A minibinder on the sheet of a nematode galectin

The binder covers a stretch of beta sheet, with its adjoining loops, on a galectin from Strongyloidea nematodes. This surface offers an exposed isoleucine and threonine, flanked by positively charged arginines and lysines. The binder is a 77-residue miniprotein that meets it with strands and loops of its own. All structures and outcomes here are computational estimates, and none has been measured.

The target sequence, which may be one domain of the protein: MSNVQFSTEIYNPSNPIEVPVKGFTYGQRLRVVLKPTDKKDKKFHINLKNGDDIVVHFNPRLKDEALVFNSFYQGNWQYEERASVVFPFKKNEIYTIEFVATGQNSVTVHLNGMLLYEFKERQSGWSVSSIEVGGDVFIHSIHIG

The starting binder: MMTKEEIKEQAQELKDNLGDPRLASVEVIMPDEDHPDSLYLIFYDEFDSYSAQLKIPYSEDFTKEDIKKYFNDFIKK

Predicted complex (target, then binder):
Amino acid sequence: MSNVQFSTEIYNPSNPIEVPVKGFTYGQRLRVVLKPTDKKDKKFHINLKNGDDIVVHFNPRLKDEALVFNSFYQGNWQYEERASVVFPFKKNEIYTIEFVATGQNSVTVHLNGMLLYEFKERQSGWSVSSIEVGGDVFIHSIHIG
Amino acid sequence: MMTKEEIKEQAQELKDNLGDPRLASVEVIMPDEDHPDSLYLIFYDEFDSYSAQLKIPYSEDFTKEDIKKYFNDFIKK
Repeated sequence: MSNVQFSTEIYNPSNPIEVPVKGFTYGQRLRVVLKPTDKKDKKFHINLKNGDDIVVHFNPRLKDEALVFNSFYQGNWQYEERASVVFPFKKNEIYTIEFVATGQNSVTVHLNGMLLYEFKERQSGWSVSSIEVGGDVFIHSIHIG
Repeated sequence: MMTKEEIKEQAQELKDNLGDPRLASVEVIMPDEDHPDSLYLIFYDEFDSYSAQLKIPYSEDFTKEDIKKYFNDFIKK
């Protein structure tokens, strides 16, 4: 038996928070434990970034009941993608969100173990240098492997 | 009334006695102002992947027996 060990674990961080990541390659996982809050606009985001670019923008919107994905490249938002699952987030409930790097130039997004979406890379040669979490959310922990 | 550390120790003992590889580790999230009447146990499997979570009602009368009760009900599922 082998266990995946996270090299960086941050508990009770500020909001927003941006944490460096030393790459994000096949078999690696990023985990955020959080609860959505209802104190502002009822949306939060998790960004897997490469410098100023956002490789994966994950943006649950509780008002719209939409799981929105996008990317930000060279100063421009690209096009939105939306997961076609029943919206799973309720305010003030605890969720474990995991991003898994696949060997097929994509990231799978999991909620409490359930696959929500596979976001395909839009730019070849991309990498992840940080993870950023913010918005209408309480962040319990961030785990980087 | 129990501390986070006492709850974690009890939950660890219960999962260790069970020996299920799907419940290899546990984290505890205590009540706060947004969920003042519940705590959460989050279980990860032997590969450190999310396995399950258990929301437990919490009150000033909370004891080890409450953890045991809710854990036992949880594993029957």

At the outset, the binder's strands lie against target Ile94. Its acidic loop at positions 32 to 35 faces target Lys35 and Lys39, while the loop around its Asp48 meets target Arg29 and Arg31. Each mutant is built on and compared with the baseline, the best design so far.

The first mutant changes phenylalanine 47 to serine, and the prediction is essentially unchanged. Either side chain in this binder loop only grazes the target's N-terminal residues, so the ring probably contributes little. The swap is not kept.

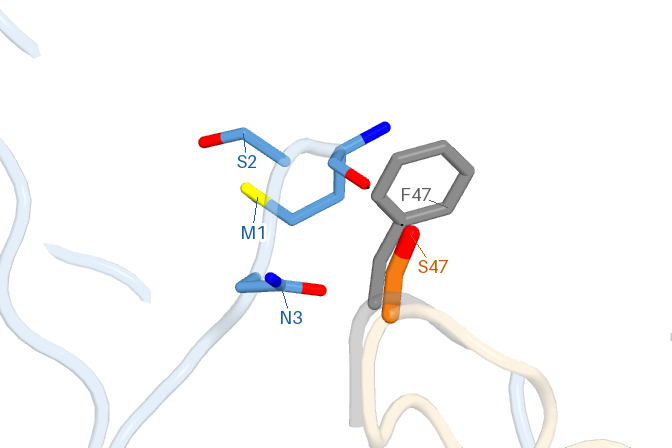
Phenylalanine 47 to serine near target Met1, Ser2 and Asn3, with the old side chain gray, the new one orange and target residues blue. In every panel, a dashed line is a polar contact in that particular model; the text counts only contacts that most of the models share.

Swapping glutamine 53 to tyrosine puts the mutant far behind in the prediction. From the binder's third strand, glutamine hydrogen-bonds to the backbone of target Ile94. With tyrosine there is no dependable model of the complex, perhaps because the large, rigid ring does not fit this spot.

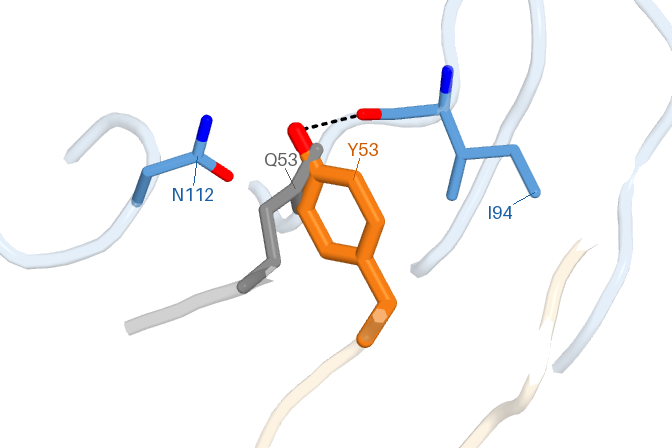
Glutamine 53 to tyrosine, beside target Ile94 and Asn112.

With tyrosine 44 to isoleucine, the modelled interface deteriorates sharply. The tyrosine, on the binder's second strand, rests against target Arg31, and the mutant cannot be placed reliably. Aromatic rings suit the flat, charged end of arginine, an interaction that a short, branched side chain probably cannot replace.

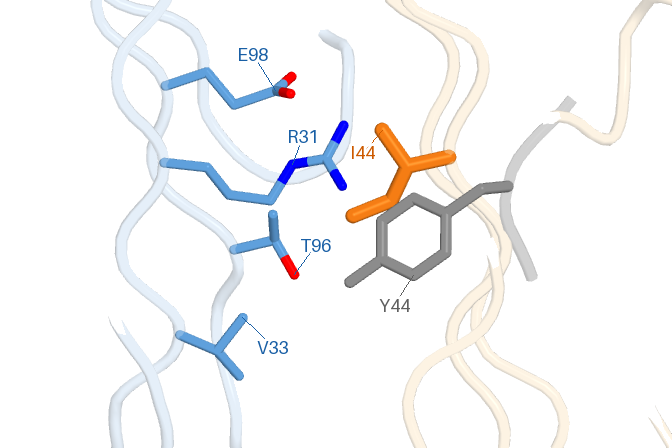
Tyrosine 44 to isoleucine, with target Arg31, Val33, Thr96 and Glu98.

A mutant combining glutamate 46 to glutamine with glutamine 53 to valine is predicted to bind far worse. Its position on the target is uncertain. Binder Glu46, in a loop, only brushes target Ser2, whereas valine cannot make the side-chain hydrogen bond to target Ile94. Position 53 is thus the likelier cause, though the swaps are not separated.

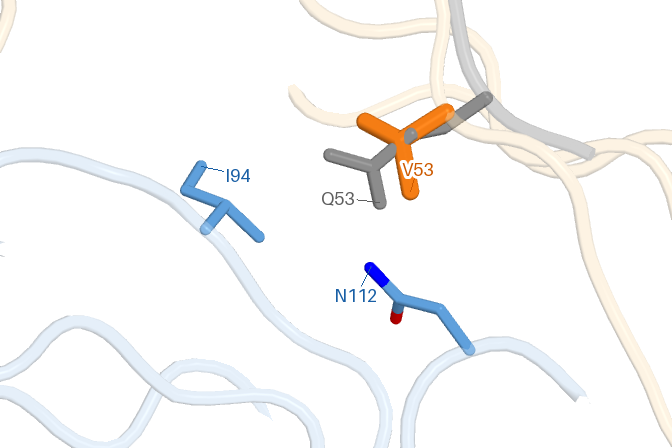
Glutamine 53 to valine, near target Ile94 and Asn112.

Changing tyrosine 50 to leucine gives a mutant that is greatly inferior by the score. The tyrosine reaches from a binder loop to lie on target Thr96 and Asn112, and without it no trustworthy arrangement emerges. Leucine is also hydrophobic, which suggests that the ring's breadth or reach matters.

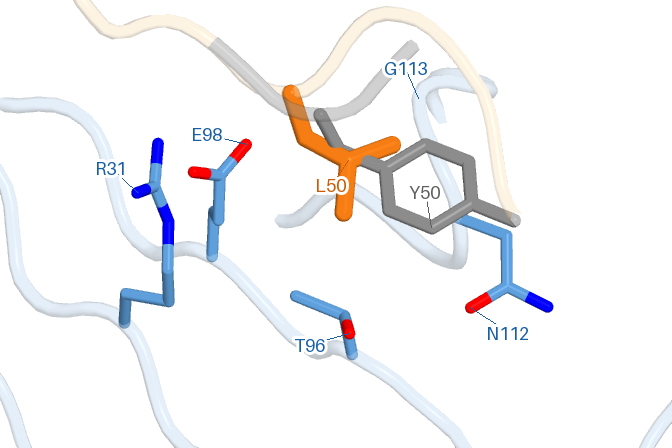
Tyrosine 50 to leucine, facing target Thr96, Asn112 and Gly113.

Glutamate 46 to glutamine, paired with glutamine 53 to asparagine, comes out behind in the prediction. Binder Gln46 skims target Asn3, and Asn53 keeps the bond to the target's Ile94 backbone. Binder Tyr44 gains a hydrogen bond to target Thr96, but binder Ser49, Tyr50 and Lys55 lose their contacts with target Arg29, Thr96 and Glu93, respectively. The shorter amide may hold its bond only by shifting its neighbours.

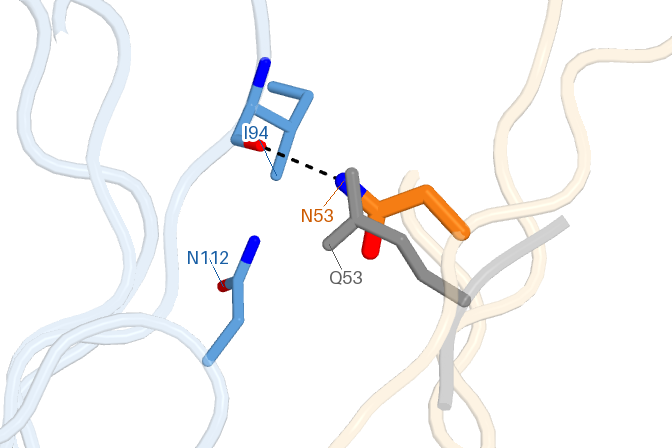
Glutamine 53 to asparagine, alongside target Ile94 and Asn112.

When isoleucine 29 to threonine accompanies isoleucine 42 to leucine, the modelled interface deteriorates. On the binder's first strand, Ile29 touches target Ile94 and His140, but the more polar threonine retains only His140. Binder Leu42, on the second strand, settles against Ile94, while the salt bridge from binder Asp34 to target Lys35 disappears. Lost nonpolar contact at 29 is a plausible cost, but either swap could be responsible.

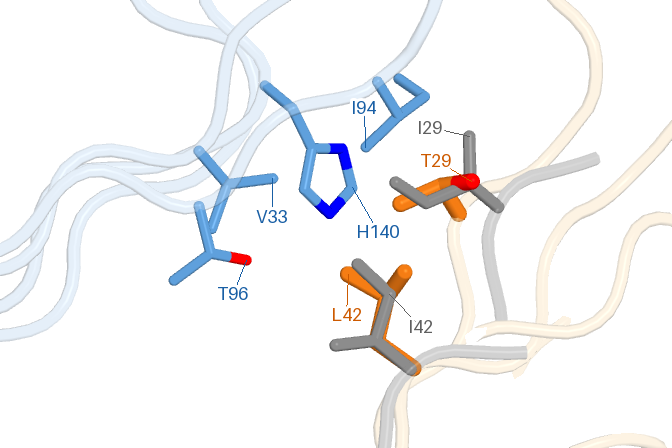
Isoleucine 29 to threonine and isoleucine 42 to leucine, around target Val33, Ile94 and His140.

Aspartate 34 to glutamate together with glutamate 46 to glutamine leaves the prediction about level. The longer acid keeps the salt bridge to target Lys39 but gives up target Lys35 and Asn92, while binder Gln46 gains a backbone hydrogen bond with target Asn3. These changes may cancel or simply matter little. The starting design remains the baseline.

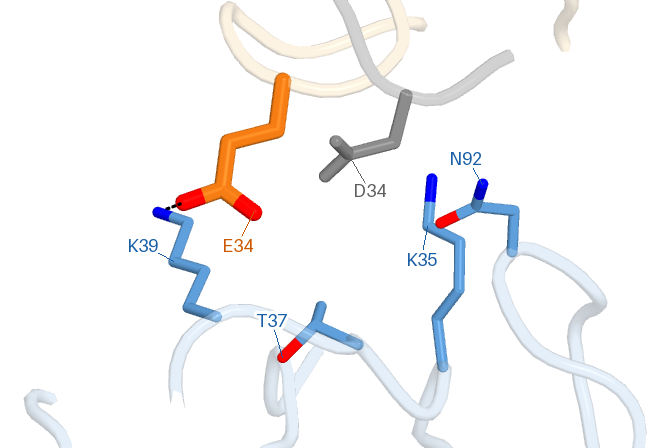
Aspartate 34 to glutamate, among target Lys35, Thr37, Lys39 and Asn92.

The mutant with aspartate 48 to tyrosine is predicted to bind much worse. The aspartate forms a salt bridge with target Arg31 and backbone hydrogen bonds with both that residue and target Arg29. Tyrosine yields no credible bound structure, presumably because it removes the complementary charge and crowds a closely fitted loop.

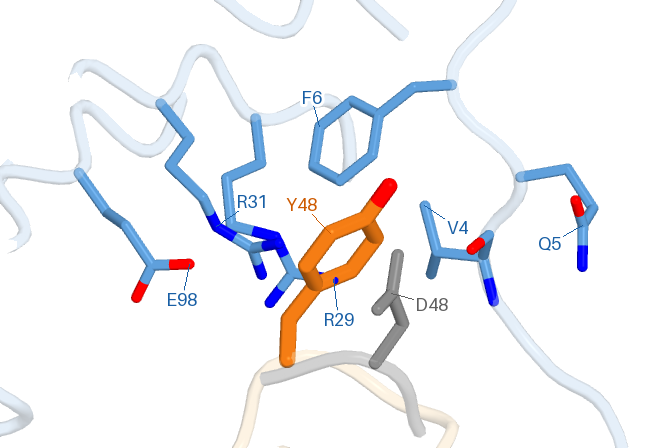
Aspartate 48 to tyrosine, overlaid on the earlier design's pose, near target Phe6, Arg29 and Arg31.

With isoleucine 29 to valine and serine 38 to valine, the modelled interface improves. The smaller Val29 still touches target Ile94 and His140, and neighbouring binder Val28 gains a backbone hydrogen bond with His140, as though the strand can sit closer. Binder His35 also engages target Asn92, while binder Asp34 leaves target Lys35. Position 38, on the second strand, has no lasting target contact before or after, although an indirect effect is possible. Both swaps enter the baseline.

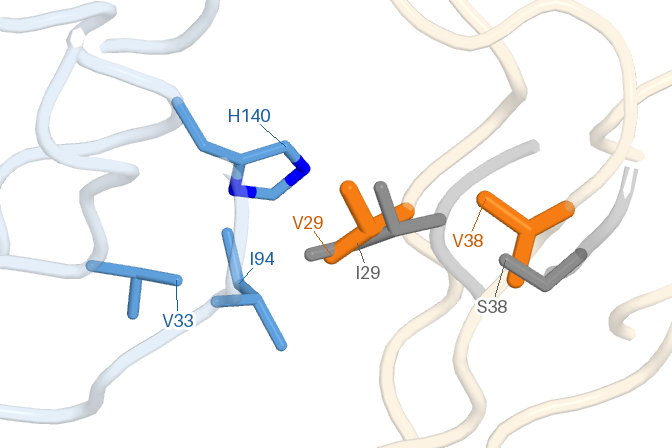
Isoleucine 29 to valine and serine 38 to valine, with target Val33, Ile94 and His140.

Histidine 35 to aspartate comes out ahead in the prediction. This loop residue stays against target Asn92 but trades its hydrogen bond there for a salt bridge with target Lys35. Nearby, binder Tyr40 moves its hydrogen bond from target Glu93 to the Asn92 backbone. Added negative charge beside the target's lysines is the likely benefit, and the swap is carried forward.

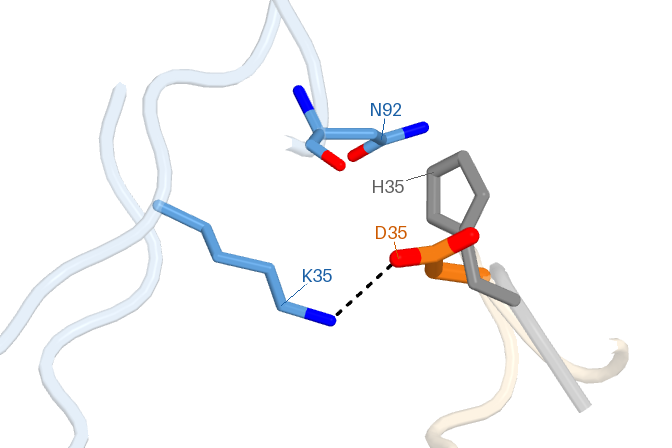
Histidine 35 to aspartate, next to target Lys35 and Asn92.

A mutant carrying tyrosine 40 to tryptophan and glutamine 53 to histidine is superior by the score. Both strand positions give up hydrogen bonds to the target's backbone. The broad tryptophan ring covers target Glu93 and Ile94, and the compact histidine also leans on Ile94. Binder Glu27 and Tyr44 gain hydrogen bonds to target His140 and Thr96, respectively, although the bond from binder Val28 and the salt bridge from binder Lys55 are lost. Fuller burial of Ile94 may explain the gain, which cannot be assigned to either swap alone. Both join the baseline.

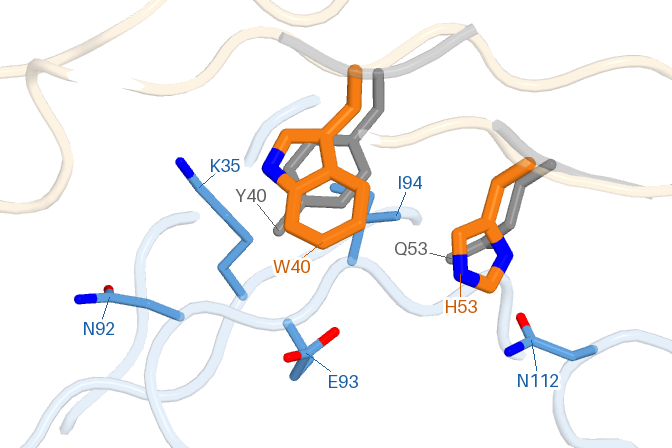
Tyrosine 40 to tryptophan and glutamine 53 to histidine, around target Asn92, Glu93, Ile94 and Asn112.

Aspartate 32 to glutamate with histidine 53 to methionine falls far behind in the prediction. Binder Glu32 preserves the loop's salt bridge to target Lys35 and its contact with target Phe138. The flexible methionine, however, scarcely reaches target Ile94, where histidine sits snugly. This points to position 53, without excluding a cost from the longer acid.

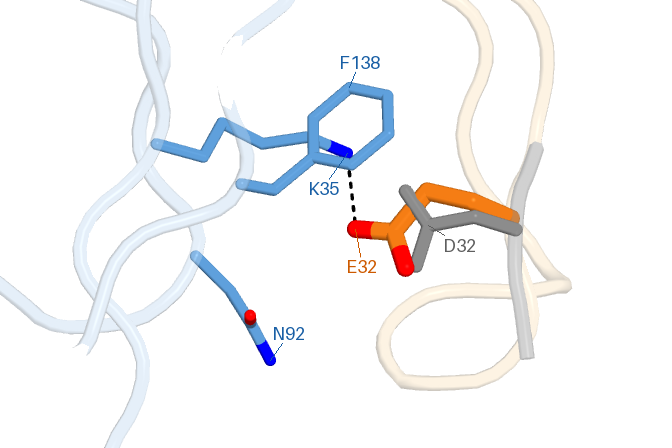
Aspartate 32 to glutamate, beside target Lys35, Asn92 and Phe138.

After the swaps aspartate 34 to glutamate and tyrosine 50 to threonine, the modelled interface deteriorates severely. Binder Glu34 still pairs with target Lys39. Tyrosine spans target Thr96, Asn112 and Gly113, whereas threonine reaches only Asn112, and binder Glu27 also loses its hold on target His140. Since glutamate at 34 is tolerated in an earlier mutant, the missing ring is the stronger suspect.

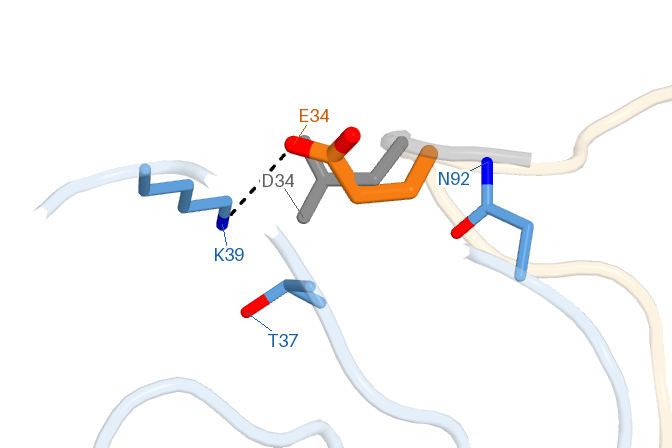
Aspartate 34 to glutamate, near target Thr37, Lys39 and Asn92.

Changing lysine 68 to alanine makes no appreciable difference to the prediction. The position lies on the binder's second helix, where neither side chain has a persistent contact with the target. The baseline keeps its lysine.

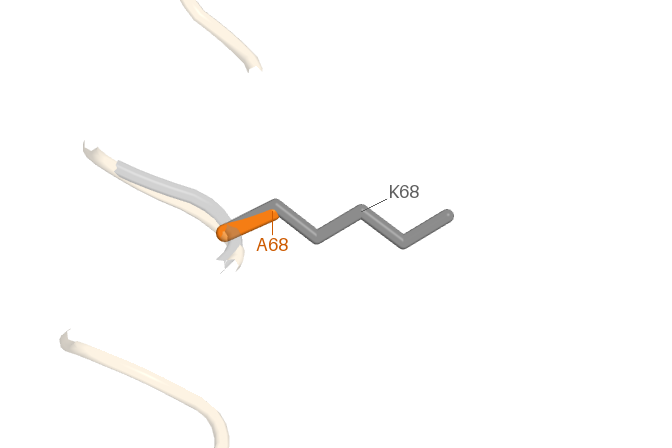
Lysine 68 to alanine, with no target residue near enough to be drawn.

With aspartate 32 to tyrosine, the binder is predicted to bind worse. The ring lies against target Lys35 and Phe138 but cannot replace the salt bridge to that lysine, and binder Asp34 loses its backbone hydrogen bond with target Asn92. Charge appears to be worth more than bulk here.

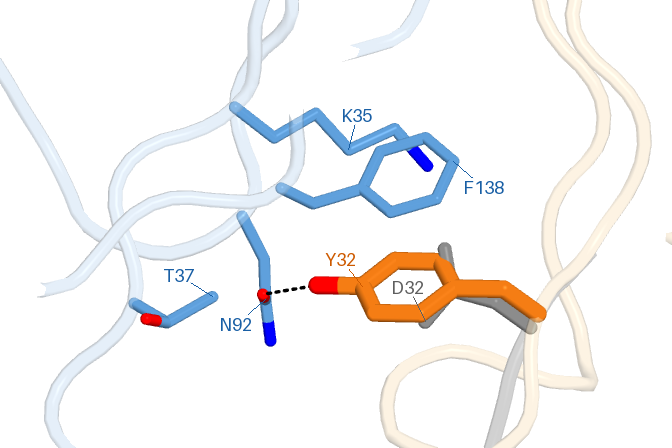
Aspartate 32 to tyrosine, among target Lys35, Thr37, Asn92 and Phe138.

The pair glutamate 27 to glutamine and isoleucine 42 to leucine is inferior by the score. On the binder's first strand, Gln27 keeps the contacts with target Tyr11 and His140 and adds a hydrogen bond to target Ser141. Leucine touches target Ile94 as isoleucine does. The contacts do not account for the decline.

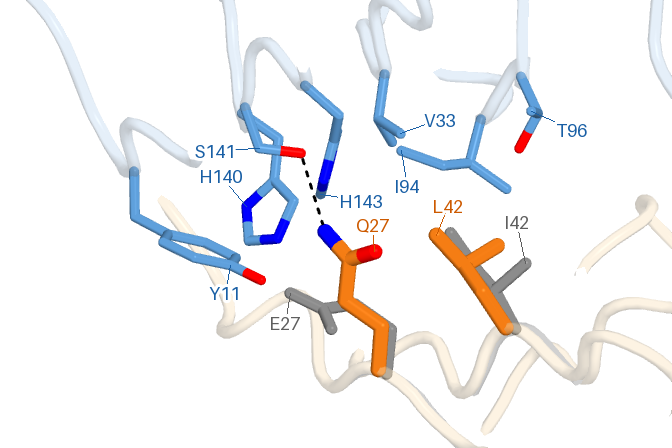
Glutamate 27 to glutamine and isoleucine 42 to leucine, with target Tyr11, Ile94, His140 and Ser141.

Valine 29 to isoleucine, which restores the starting residue, comes out behind in the prediction. Both side chains touch target Ile94 and His140, but with isoleucine binder Glu27 loses its packing and hydrogen bond to His140, even as binder Lys55 regains its salt bridge with target Glu93. The extra carbon may hold the strand slightly away. This single swap shows that valine itself is preferred in this setting, and the baseline keeps it.

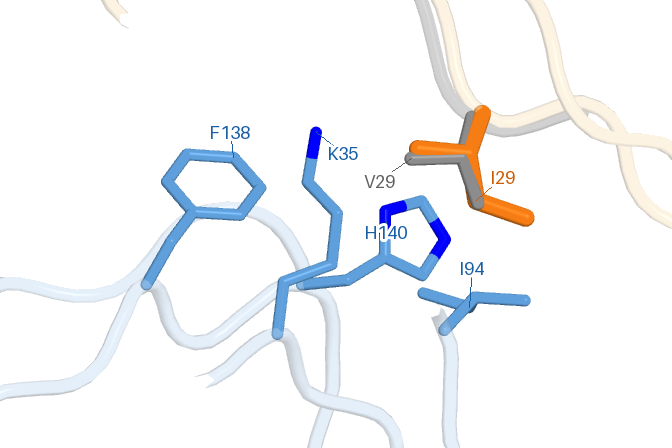
Valine 29 to isoleucine, beside target Lys35, Ile94, Phe138 and His140.

The best design overall carries isoleucine 29 to valine, histidine 35 to aspartate, serine 38 to valine, tyrosine 40 to tryptophan and glutamine 53 to histidine. It is predicted to bind far better than the starting binder, and its interface is modelled with confidence.

Its sequence: MMTKEEIKEQAQELKDNLGDPRLASVEVVMPDEDDPDVLWLIFYDEFDSYSAHLKIPYSEDFTKEDIKKYFNDFIKK

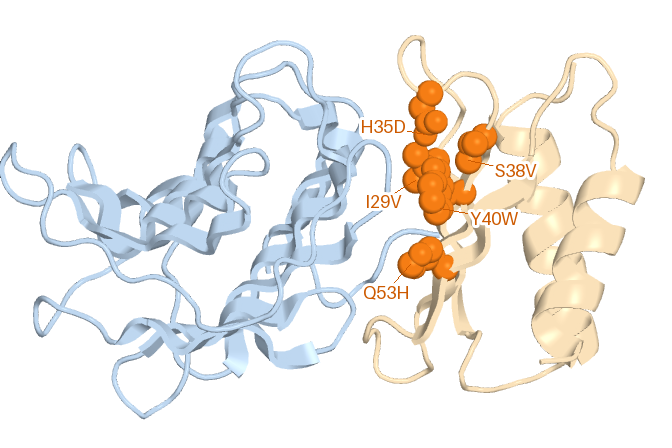
The whole final complex, with the target pale blue, the binder pale orange and the side chains that differ from the start as orange spheres.

Against this target, the predictions favour a closely fitted cover over target Ile94, supplied by binder Val29, Trp40, Ile42 and His53. Position 29 does best with a small hydrophobic side chain, which seems to leave binder Glu27 free to meet target His140. Tryptophan at 40 and histidine at 53 are supported as a pair. The predictions also favour tyrosine at 44, against target Arg31 and Thr96, and at 50, across target Thr96, Asn112 and Gly113. Around these, acids answer the target's positive charges: binder Asp32 and Asp35 for target Lys35, an acid at 34 for target Lys39, and binder Asp48 for target Arg29 and Arg31.

The swaps to avoid, by the same predictions, replace the rings at 44 or 50 with smaller side chains, put tyrosine in place of the acids at 32 or 48, or enlarge Val29 to isoleucine. Position 53 appears particularly selective, since tyrosine fares badly alone, and mutants containing valine, asparagine or methionine there all fall behind. Both mutants with leucine at 42 also lose ground, though that swap is never tested alone. Positions 47 and 68, which have little or no contact with the target, accept smaller side chains with no predicted gain.